# Mutating a helical minibinder against a Pirellulaceae protein

The target is a carboxypeptidase regulatory-like domain-containing protein from Pirellulaceae, and the sequence may represent just one domain.

Target sequence: MFGCLSLGLLLLTGCGGAATGSVEGTVTVNGAPVNGLELEFVPVAGGGSSMGYTANGGKYQLIVGRGNDQIPTGEYKVAIRVFTEDPNLEIPKFKLGPNYAKLEETELRGTVNGGENTINFDLETKK

Starting minibinder, 82 residues: SLSRKEAVKRIKKLAESSKKILEEAAKKGLNPEEVYKEIEKEFDKLLDDLLNRIPSPAVQRNIDYLVFLAKRELKKLAKALQ

A model of the two together, with the target as the first chain:
């Protein structure tokens, strides 16, 4: 956590175009929106995770910590998993495999550009 | 240590009282967006307290997110009441 502020500040002091963007989107599983999922975006180039949680029709936004919704631009690996720490959310009755849930195995990717980004995921469970 | 359930209750309580404060401010002719800035400070204080009391990093990240959502909705309300 301590090093992420230094890297983010350095990126924001660049002379070119926008160094950050906002991210929102929707997650569906087998075609239906699903609440109670945790998304973790990890920059391929290194740095801190950005987190999102689905609610109200499978919708999420990302923050990079302390309410900061300005996500550094770049390429991200994305893990999506059931968030089990919230007994008040509707808990999905299915399991997401490691091809979505584990950063080491996930094939999910996202690109964050400057400005507003909408990044949707349509996941499928195995038979 | 503090449970996630109790943390969520505190966030909801502050959000409910903050909504009433914004609505009363608008009825009195005060600028709701200026009042929101004081509400934002209260949420930041609450977040600091919650994160110091919650041991699980996974829960901490979720609580940080829930505070963000609450502030965003109150900011939208303040703008709508303008």
């Amino acid at each position: 956590m301590f090093g992420c502020l230094s890297l983010g500040l350095l990126l924001l002091t660049g002379c070119g175009g926008a160094a950050t963007g906002s991210v929102e989107g929707t997650v569906t599983v087998n075609g239906a929106p699903v609440n109670g999922l945790e998304l973790e975006f990890v920059p391929v180039a290194g740095g801190g995770s950005s987190m999102g949680y689905t609610a109200n029709g499978g919708k999420y936004q990302l923050i990079v910590g302390r309410g900061n919704d300005q996500i550094p631009t770049g390429e991200y690996k994305v893990a999506i998993r059931v968030f089990t720490e919230d007994p008040n959310l509707e808990i999905p009755k299915f399991k997401l495999g490691p091809n979505y849930a584990k950063l080491e195995e996930t094939e999910l990717r996202g690109t964050v550009n400057g400005g507003e980004n909408t990044i949707n995921f349509d996941l499928e469970t195995k038979k | 240590s503090l449970s996630r359930k109790e943390a969520v209750k505190r966030i909801k309580k502050l959000a409910e009282s903050s909504k009433k404060i914004l609505e009363e401010a608008a009825k009195k002719g005060l600028n709701p967006e200026e009042v929101y800035k004081e509400i934002e400070k209260e949420f930041d204080k609450l977040l600091d307290d919650l994160l110091n009391r919650i041991p699980s990093p996974a829960v901490q990240r979720n609580i940080d997110y829930l505070v963000f959502l609450a502030k965003r909705e109150l900011k939208k309300l303040a703008k709508a009441l303008q």

The site on the target combines strand residues, including Glu38, Met51, Tyr53, Gln61 and Ile63, with loops spanning Gly65 to Asp69 and Phe83 to Asp86. All structures and binding outcomes here are computed, and none comes from an experiment. Each candidate carries mutations in the binder and is compared with the template, the best design so far.

## 1. Ala58Arg + Val59Ile

In helix 3, Ala58 only grazes target Tyr53 and Phe83, while Val59 rests against target Glu85. The candidate outperforms the starting design in silico and becomes the template. Arg58 forms a salt bridge with target Glu38, hydrogen-bonds to the Val82 backbone and lies against Phe83. Ile59 keeps the Glu85 contact. Arginine's reach and charge probably explain the gain, although neither mutation is tested alone.

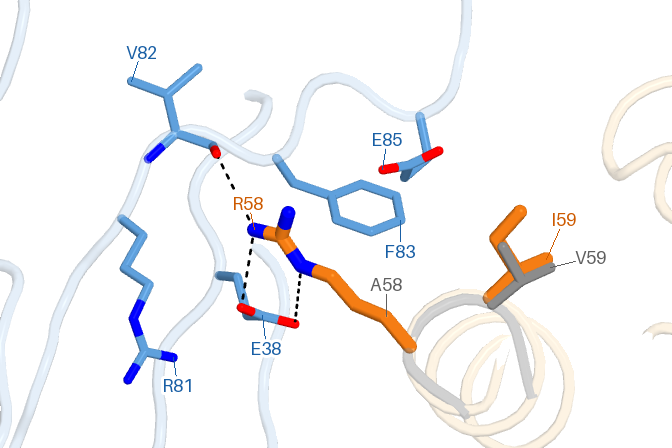
Ala58Arg + Val59Ile near target Glu38, Val82, Phe83 and Glu85, with old side chains gray, new ones orange and target residues blue. The close-ups each come from a single predicted structure, whose polar contacts are dashed; some don't hold up in repeat predictions, and the text doesn't count them.

## 2. Arg4Asp + Tyr65Ser

Arg4, in helix 1, forms a salt bridge with target Asp86. Tyr65, in helix 3, covers target Gly52, Tyr53 and Ile63 and hydrogen-bonds to the Tyr53 and Gln61 backbones. Predicted binding is far weaker, with no reliable pose. Aspartate may be repelled by the acidic loop, and serine is likely too small to replace the ring.

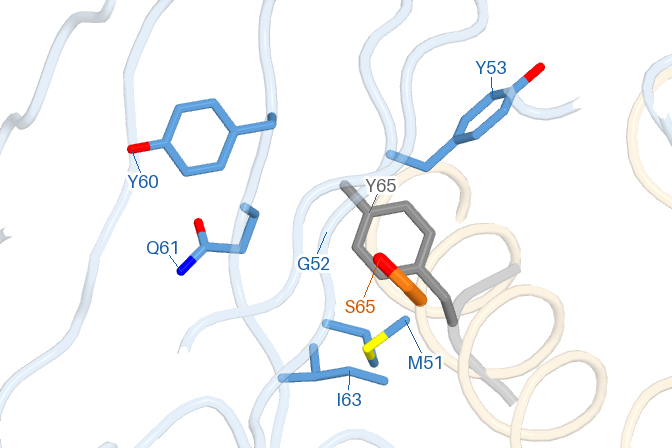
Tyr65Ser beside target Gly52, Tyr53, Gln61 and Ile63.

## 3. Phe68His + Leu69Asn + Arg72Leu

Along helix 3, Phe68 lies on target Gln61, Ile63, Gly67 and Asp69, and Arg72 hydrogen-bonds to Gln61. Leu69 has no lasting contact. This candidate underperforms badly in silico. His68 retains only Ile63 and Gly67, and neither Asn69 nor Leu72 engages the target. Reduced ring packing and the lost hydrogen bond may both contribute.

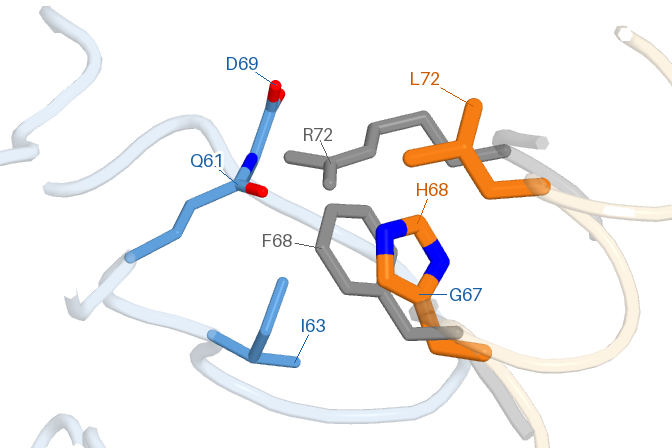
Phe68His + Arg72Leu near target Gln61, Ile63, Gly67 and Asp69.

## 4. Asp48His + Asn62Arg + Arg72Met

Asp48, in helix 2, pairs with target Arg66. Asn62, in helix 3, sits against target Tyr53 and Phe83, and Arg72 bonds to target Gln61. The mutations are predicted to weaken binding sharply, and the binder's placement becomes uncertain. Losing a salt bridge and a hydrogen-bond donor while crowding the aromatic residues could account for this.

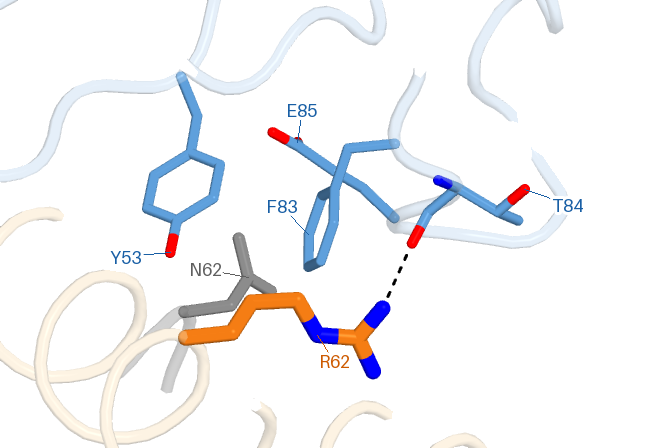
Asn62Arg beside target Tyr53 and Phe83.

## 5. Asp48Ser + Ile59Lys

Asp48 offsets the charge of target Arg66, and Ile59 contacts target Glu85. The candidate is predicted to bind much more weakly. Ser48 and Lys59 hardly reach those partners, and binder Leu47 loses contact with Arg66. Lysine gains no salt bridge to Glu85, so a nearby opposite charge apparently cannot be relied on to replace packing.

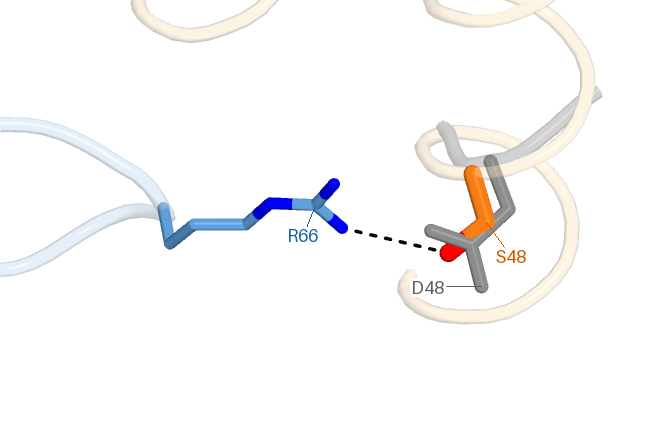
Asp48Ser beside target Arg66.

## 6. Arg58Met + Asp64His

Arg58 links target Glu38, Val82 and Phe83. Asp64, in helix 3, hydrogen-bonds to the backbone of target Arg66 and Gly67. In silico, the pair underperforms by a wide margin and yields no dependable pose. Methionine cannot form the salt bridge, and histidine may fit the loop backbone less well than a compact carboxylate.

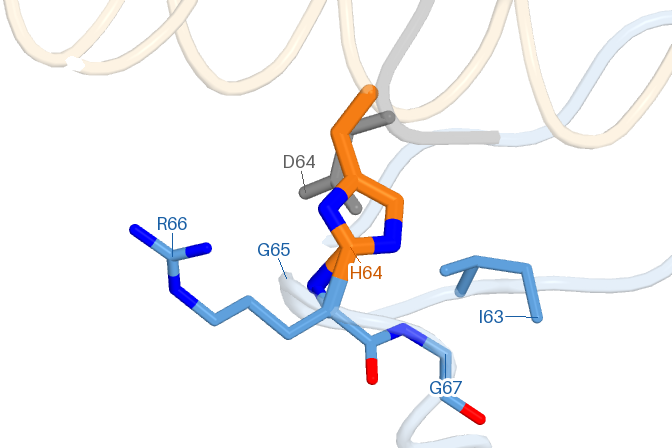
Asp64His at the target loop containing Gly65, Arg66 and Gly67.

## 7. Arg4Lys + Leu66Ile

Arg4 lies along target Phe83, Glu85 and Asp86, while Leu66, in helix 3, makes no steady contact. Though conservative, the mutations are predicted to weaken binding greatly. Lys4 keeps the Asp86 salt bridge and bonds to the Glu85 backbone but leaves Phe83. Binder Tyr65 and Asp64 lose hydrogen bonds to target Tyr53 and Gly67, respectively. Beta-branched isoleucine may disturb helix 3, but the cause is unresolved.

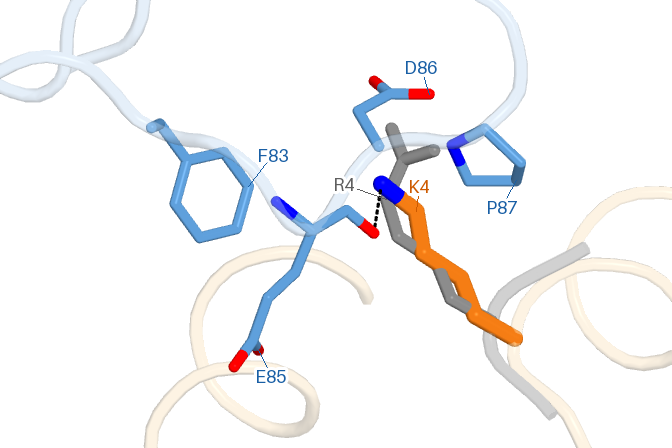
Arg4Lys beside target Phe83, Glu85, Asp86 and Pro87.

## 8. Arg4Gln + Arg58Ile + Phe68Val

Arg4 and Arg58 pair with target Asp86 and Glu38, respectively, and Phe68 covers target Ile63 and Gly67. The candidate underperforms severely in silico, without a credible pose. Removing these charges and the aromatic ring probably weakens both ends of the interface at once.

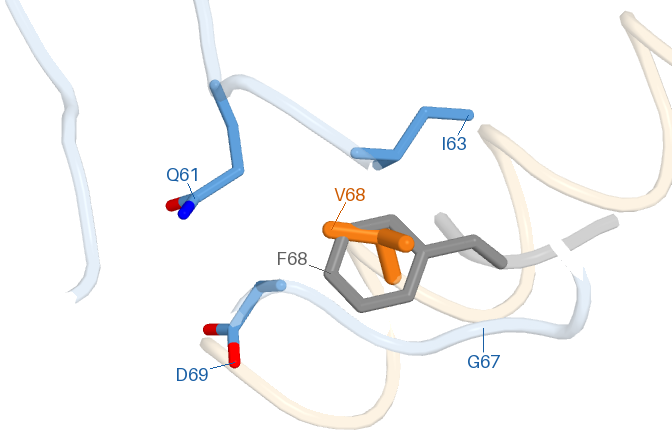
Phe68Val near target Gln61, Ile63, Gly67 and Asp69.

## 9. Leu66Gln + Arg72Lys + Lys76Ala

Of these helix 3 residues, only Arg72 consistently touches the target, hydrogen-bonding to Gln61. The candidate is predicted to bind more tightly, and all three mutations carry forward into the template. Lys72 preserves the bond, while Gln66 and Ala76 stay clear of the target. The contacts do not explain the gain, which might arise within the helix itself.

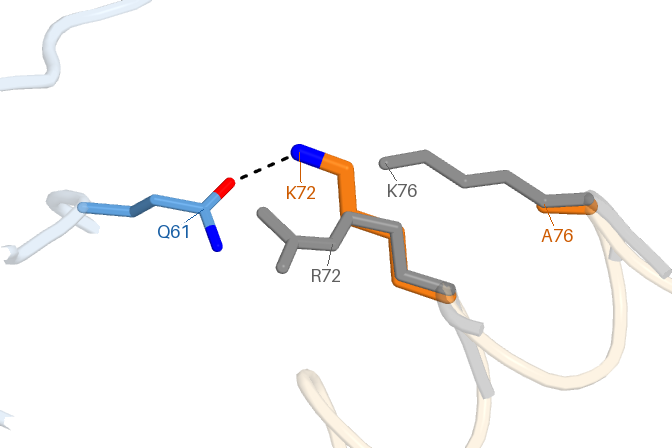
Arg72Lys + Lys76Ala, shown with target Gln61.

## 10. Lys5Glu + Leu51Phe + Phe68Ala

Lys5, in helix 1, has no stable contact, and Leu51, in helix 2, brushes target Arg66. Phe68 spans target Ile63, Gly67 and Asp69. Predicted binding weakens markedly. Ala68 holds only Ile63, Phe51 sits apart from the target, and Glu5 skims target Glu85. Binder Leu47 and Asp48 both release Arg66. A new salt bridge from Lys72 to target Asp69 seemingly cannot offset the looser grip on this loop.

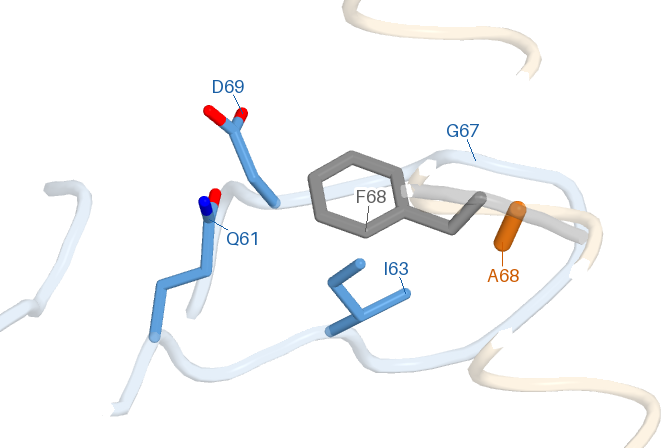
Phe68Ala near target Ile63, Gly67 and Asp69.

## 11. Arg4Tyr + Asn62Trp

In the current template, Arg4 contacts target Phe83, Glu85 and Asp86 and hydrogen-bonds to the Glu85 backbone. Asn62 touches target Tyr53 and Phe83, its backbone bonding to Tyr53. The candidate underperforms in silico. Tyr4 keeps only packing on Glu85. Trp62 meets both rings but loses the hydrogen bond, perhaps because its bulk holds the helix away.

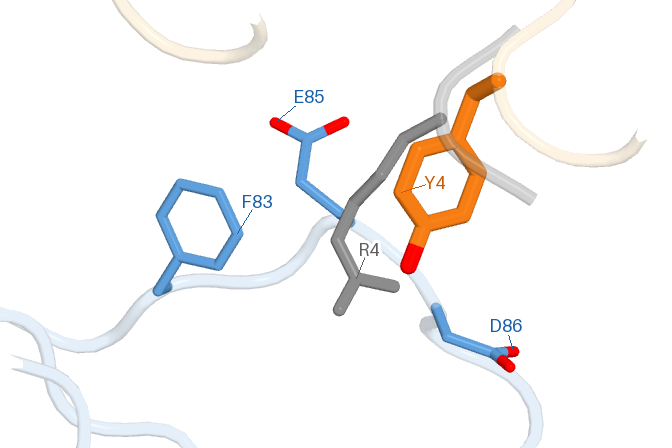
Arg4Tyr beside target Phe83, Glu85 and Asp86.

## 12. Arg4Tyr + Arg61Phe

Arg4 lines the target's acidic loop, and Arg61, in helix 3, leans on target Met51. These mutations are predicted to weaken binding. Tyr4 contacts Phe83, Glu85 and Asp86 without the hydrogen bond, while Phe61 extends beyond Met51 to target Ile63 and Val64. Broader hydrophobic contact is evidently not enough, and the charge of Arg61 may matter.

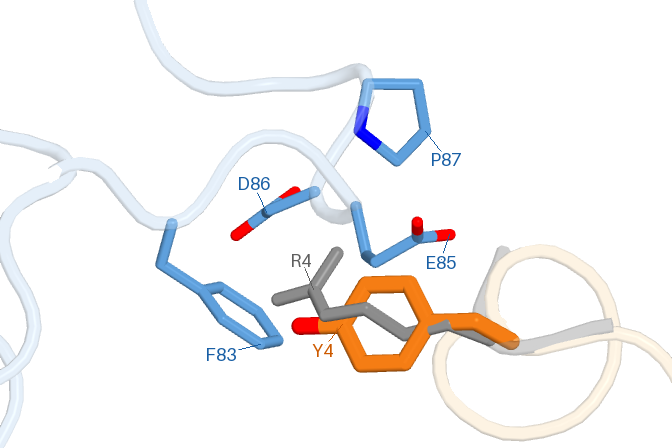
Arg4Tyr near target Phe83, Glu85, Asp86 and Pro87.

## 13. Leu47Met + Phe68Tyr

Leu47, in helix 2, supports target Arg66, and Phe68 rests on target Ile63, Gly67 and Asp69. Predicted binding is essentially unchanged, so the template stays. Tyr68 keeps the ring contacts and adds hydrogen bonds to target Gln61 and Asp69, but Met47 scarcely meets Arg66. Gain and loss may cancel, or both may be minor.

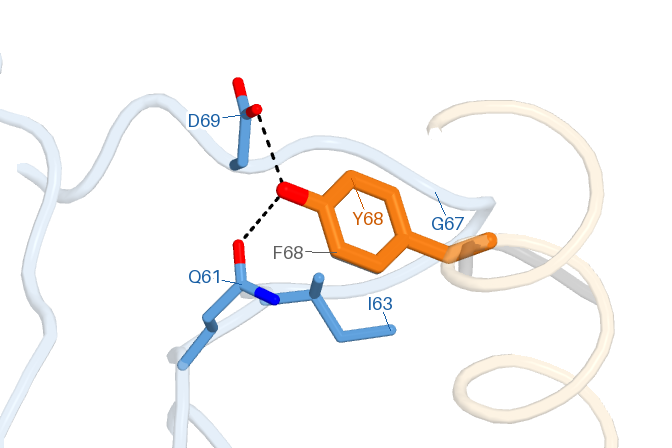
Phe68Tyr beside target Gln61, Ile63, Gly67 and Asp69.

## 14. Arg4Tyr + Glu33Met

Arg4 bonds to the backbone of target Glu85, whereas Glu33, in helix 2, lies outside the interface. The candidate matches the template in silico and is not adopted. Tyr4 stretches across target Phe83, Glu85, Asp86 and Pro87, and Met33 makes no steady contact. Position 4 thus appears to tolerate tyrosine, which points to Trp62 and Phe61 as the likelier liabilities in candidates 11 and 12.

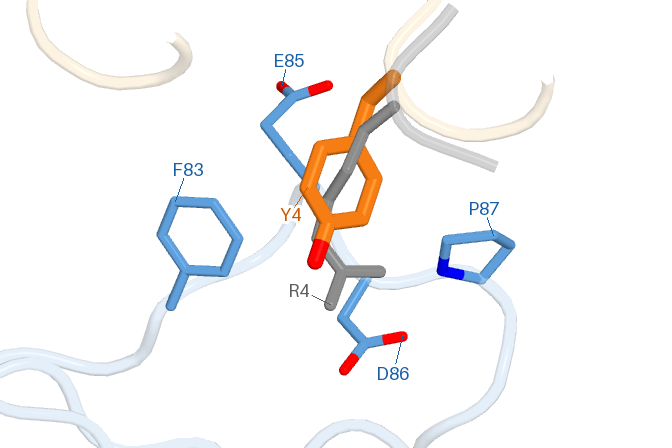
Arg4Tyr alongside target Phe83, Glu85, Asp86 and Pro87.

## 15. Leu51Lys + Asp64Leu + Phe68Tyr

Leu51 lightly touches target Arg66, Asp64 bonds to that residue's backbone, and Phe68 covers target Ile63, Gly67 and Asp69. Much weaker binding is predicted. Lys51 puts a positive charge beside Arg66, and Leu64 contacts Arg66 without a hydrogen bond. Tyr68 keeps its packing and appeared tolerated in candidate 13, so repulsion and the missing bond are the likelier causes.

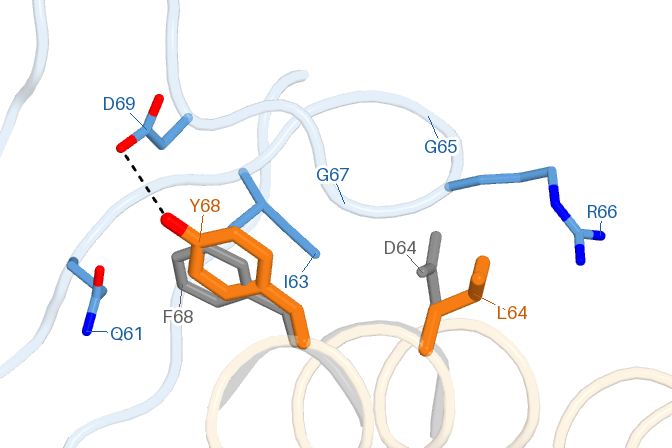
Asp64Leu + Phe68Tyr near target Ile63, Arg66, Gly67 and Asp69.

## 16. Leu47Phe + Leu51Ile + Asp64Asn

Leu47 packs against target Arg66, Leu51 grazes it, and Asp64 bonds to its backbone. The candidate underperforms substantially in silico. Phe47 reaches target Gly65 and Arg66, Ile51 loses contact, and Asn64 bonds to the backbone of target Val64, Arg66 and Gly67. However, the pose shifts, and binder Arg58 loses its bonds to target Glu38 and Val82. The local gains seem to come at the expense of that distant anchor, even though binder Arg61 takes over Glu38.

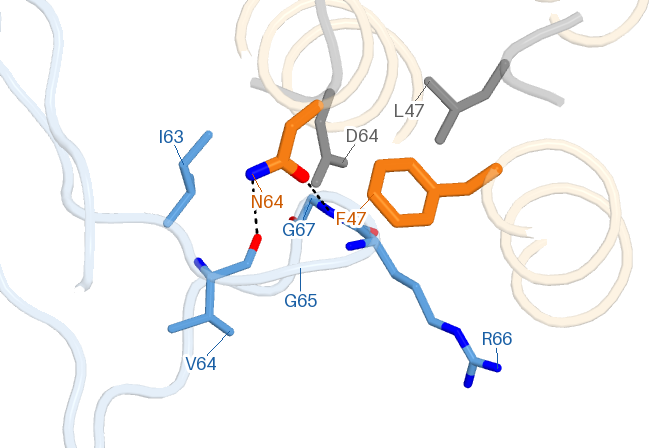
Leu47Phe + Asp64Asn near target Val64, Gly65, Arg66 and Gly67.

## 17. Asn62Leu + Phe68Ser + Leu69Phe

Asn62 meets target Tyr53 and Phe83, Phe68 covers target Ile63 and Gly67, and Leu69 just reaches target Gln61. The mutations are predicted to weaken binding drastically, leaving the pose unresolved. A ring at position 69 apparently cannot replace the one at 68, though Leu62 may share responsibility.

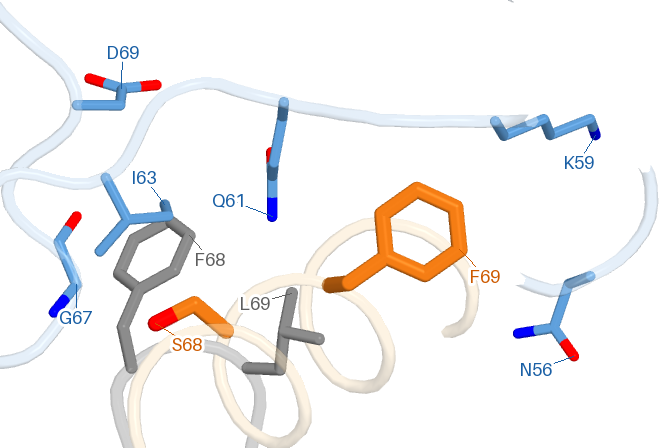
Phe68Ser + Leu69Phe near target Gln61, Ile63, Gly67 and Asp69.

## 18. Arg4Lys + Leu47Tyr + Lys72Arg

Arg4 lies along target Phe83, Glu85 and Asp86, Leu47 contacts target Arg66, and Lys72 bonds to target Gln61. The candidate is predicted to bind far more weakly, and no trustworthy pose emerges. Arg72 was accommodated in earlier templates, so suspicion falls more on Lys4, shared with candidate 7, or on Tyr47 crowding Arg66.

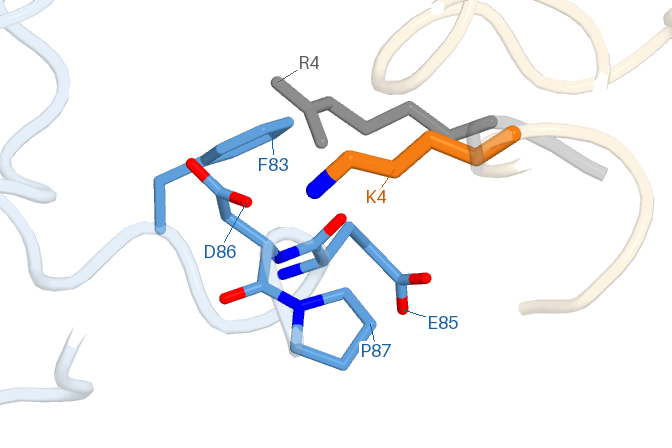
Arg4Lys, superimposed on the template's pose, near target Phe83, Glu85, Asp86 and Pro87.

## What the predictions favor at this site

The best design is candidate 9, carrying Ala58Arg + Val59Ile + Leu66Gln + Arg72Lys + Lys76Ala. It is predicted to bind far more tightly than the starting design, with a confidently modelled interface.

Final sequence: SLSRKEAVKRIKKLAESSKKILEEAAKKGLNPEEVYKEIEKEFDKLLDDLLNRIPSPRIQRNIDYQVFLAKKELKALAKALQ

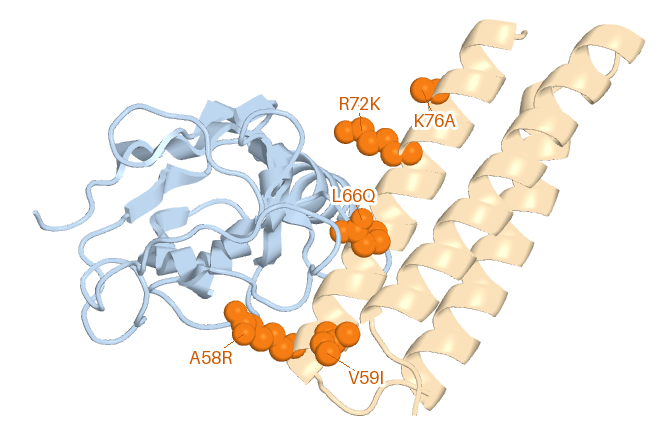
The final complex, with the target pale blue, the binder pale orange and side chains that differ from the start shown as orange spheres.

Because mutations come in groups, individual preferences are inferences. Helix 3 carries most of the interface. The predictions favor Tyr65 across the target's strands and a large ring, phenylalanine or tyrosine, at position 68 over target Ile63 and Gly67. Compact Asn62 suits target Tyr53 and Phe83, with Ile59 against Glu85 and Arg61 against Met51. Lys72 supplies a donor for target Gln61.

At one end, Arg58 anchors target Glu38 and the Val82 backbone, while arginine or tyrosine at position 4 covers the neighboring acidic loop. At the other, target Arg66 is best served by Asp48 for its charge, Asp64 for its backbone and Leu47 for packing.

The predictions argue against shrinking the rings at 65 and 68, adding bulk at 62, placing positive charge beside target Arg66, or gaining local contacts at the cost of the Arg58 anchor.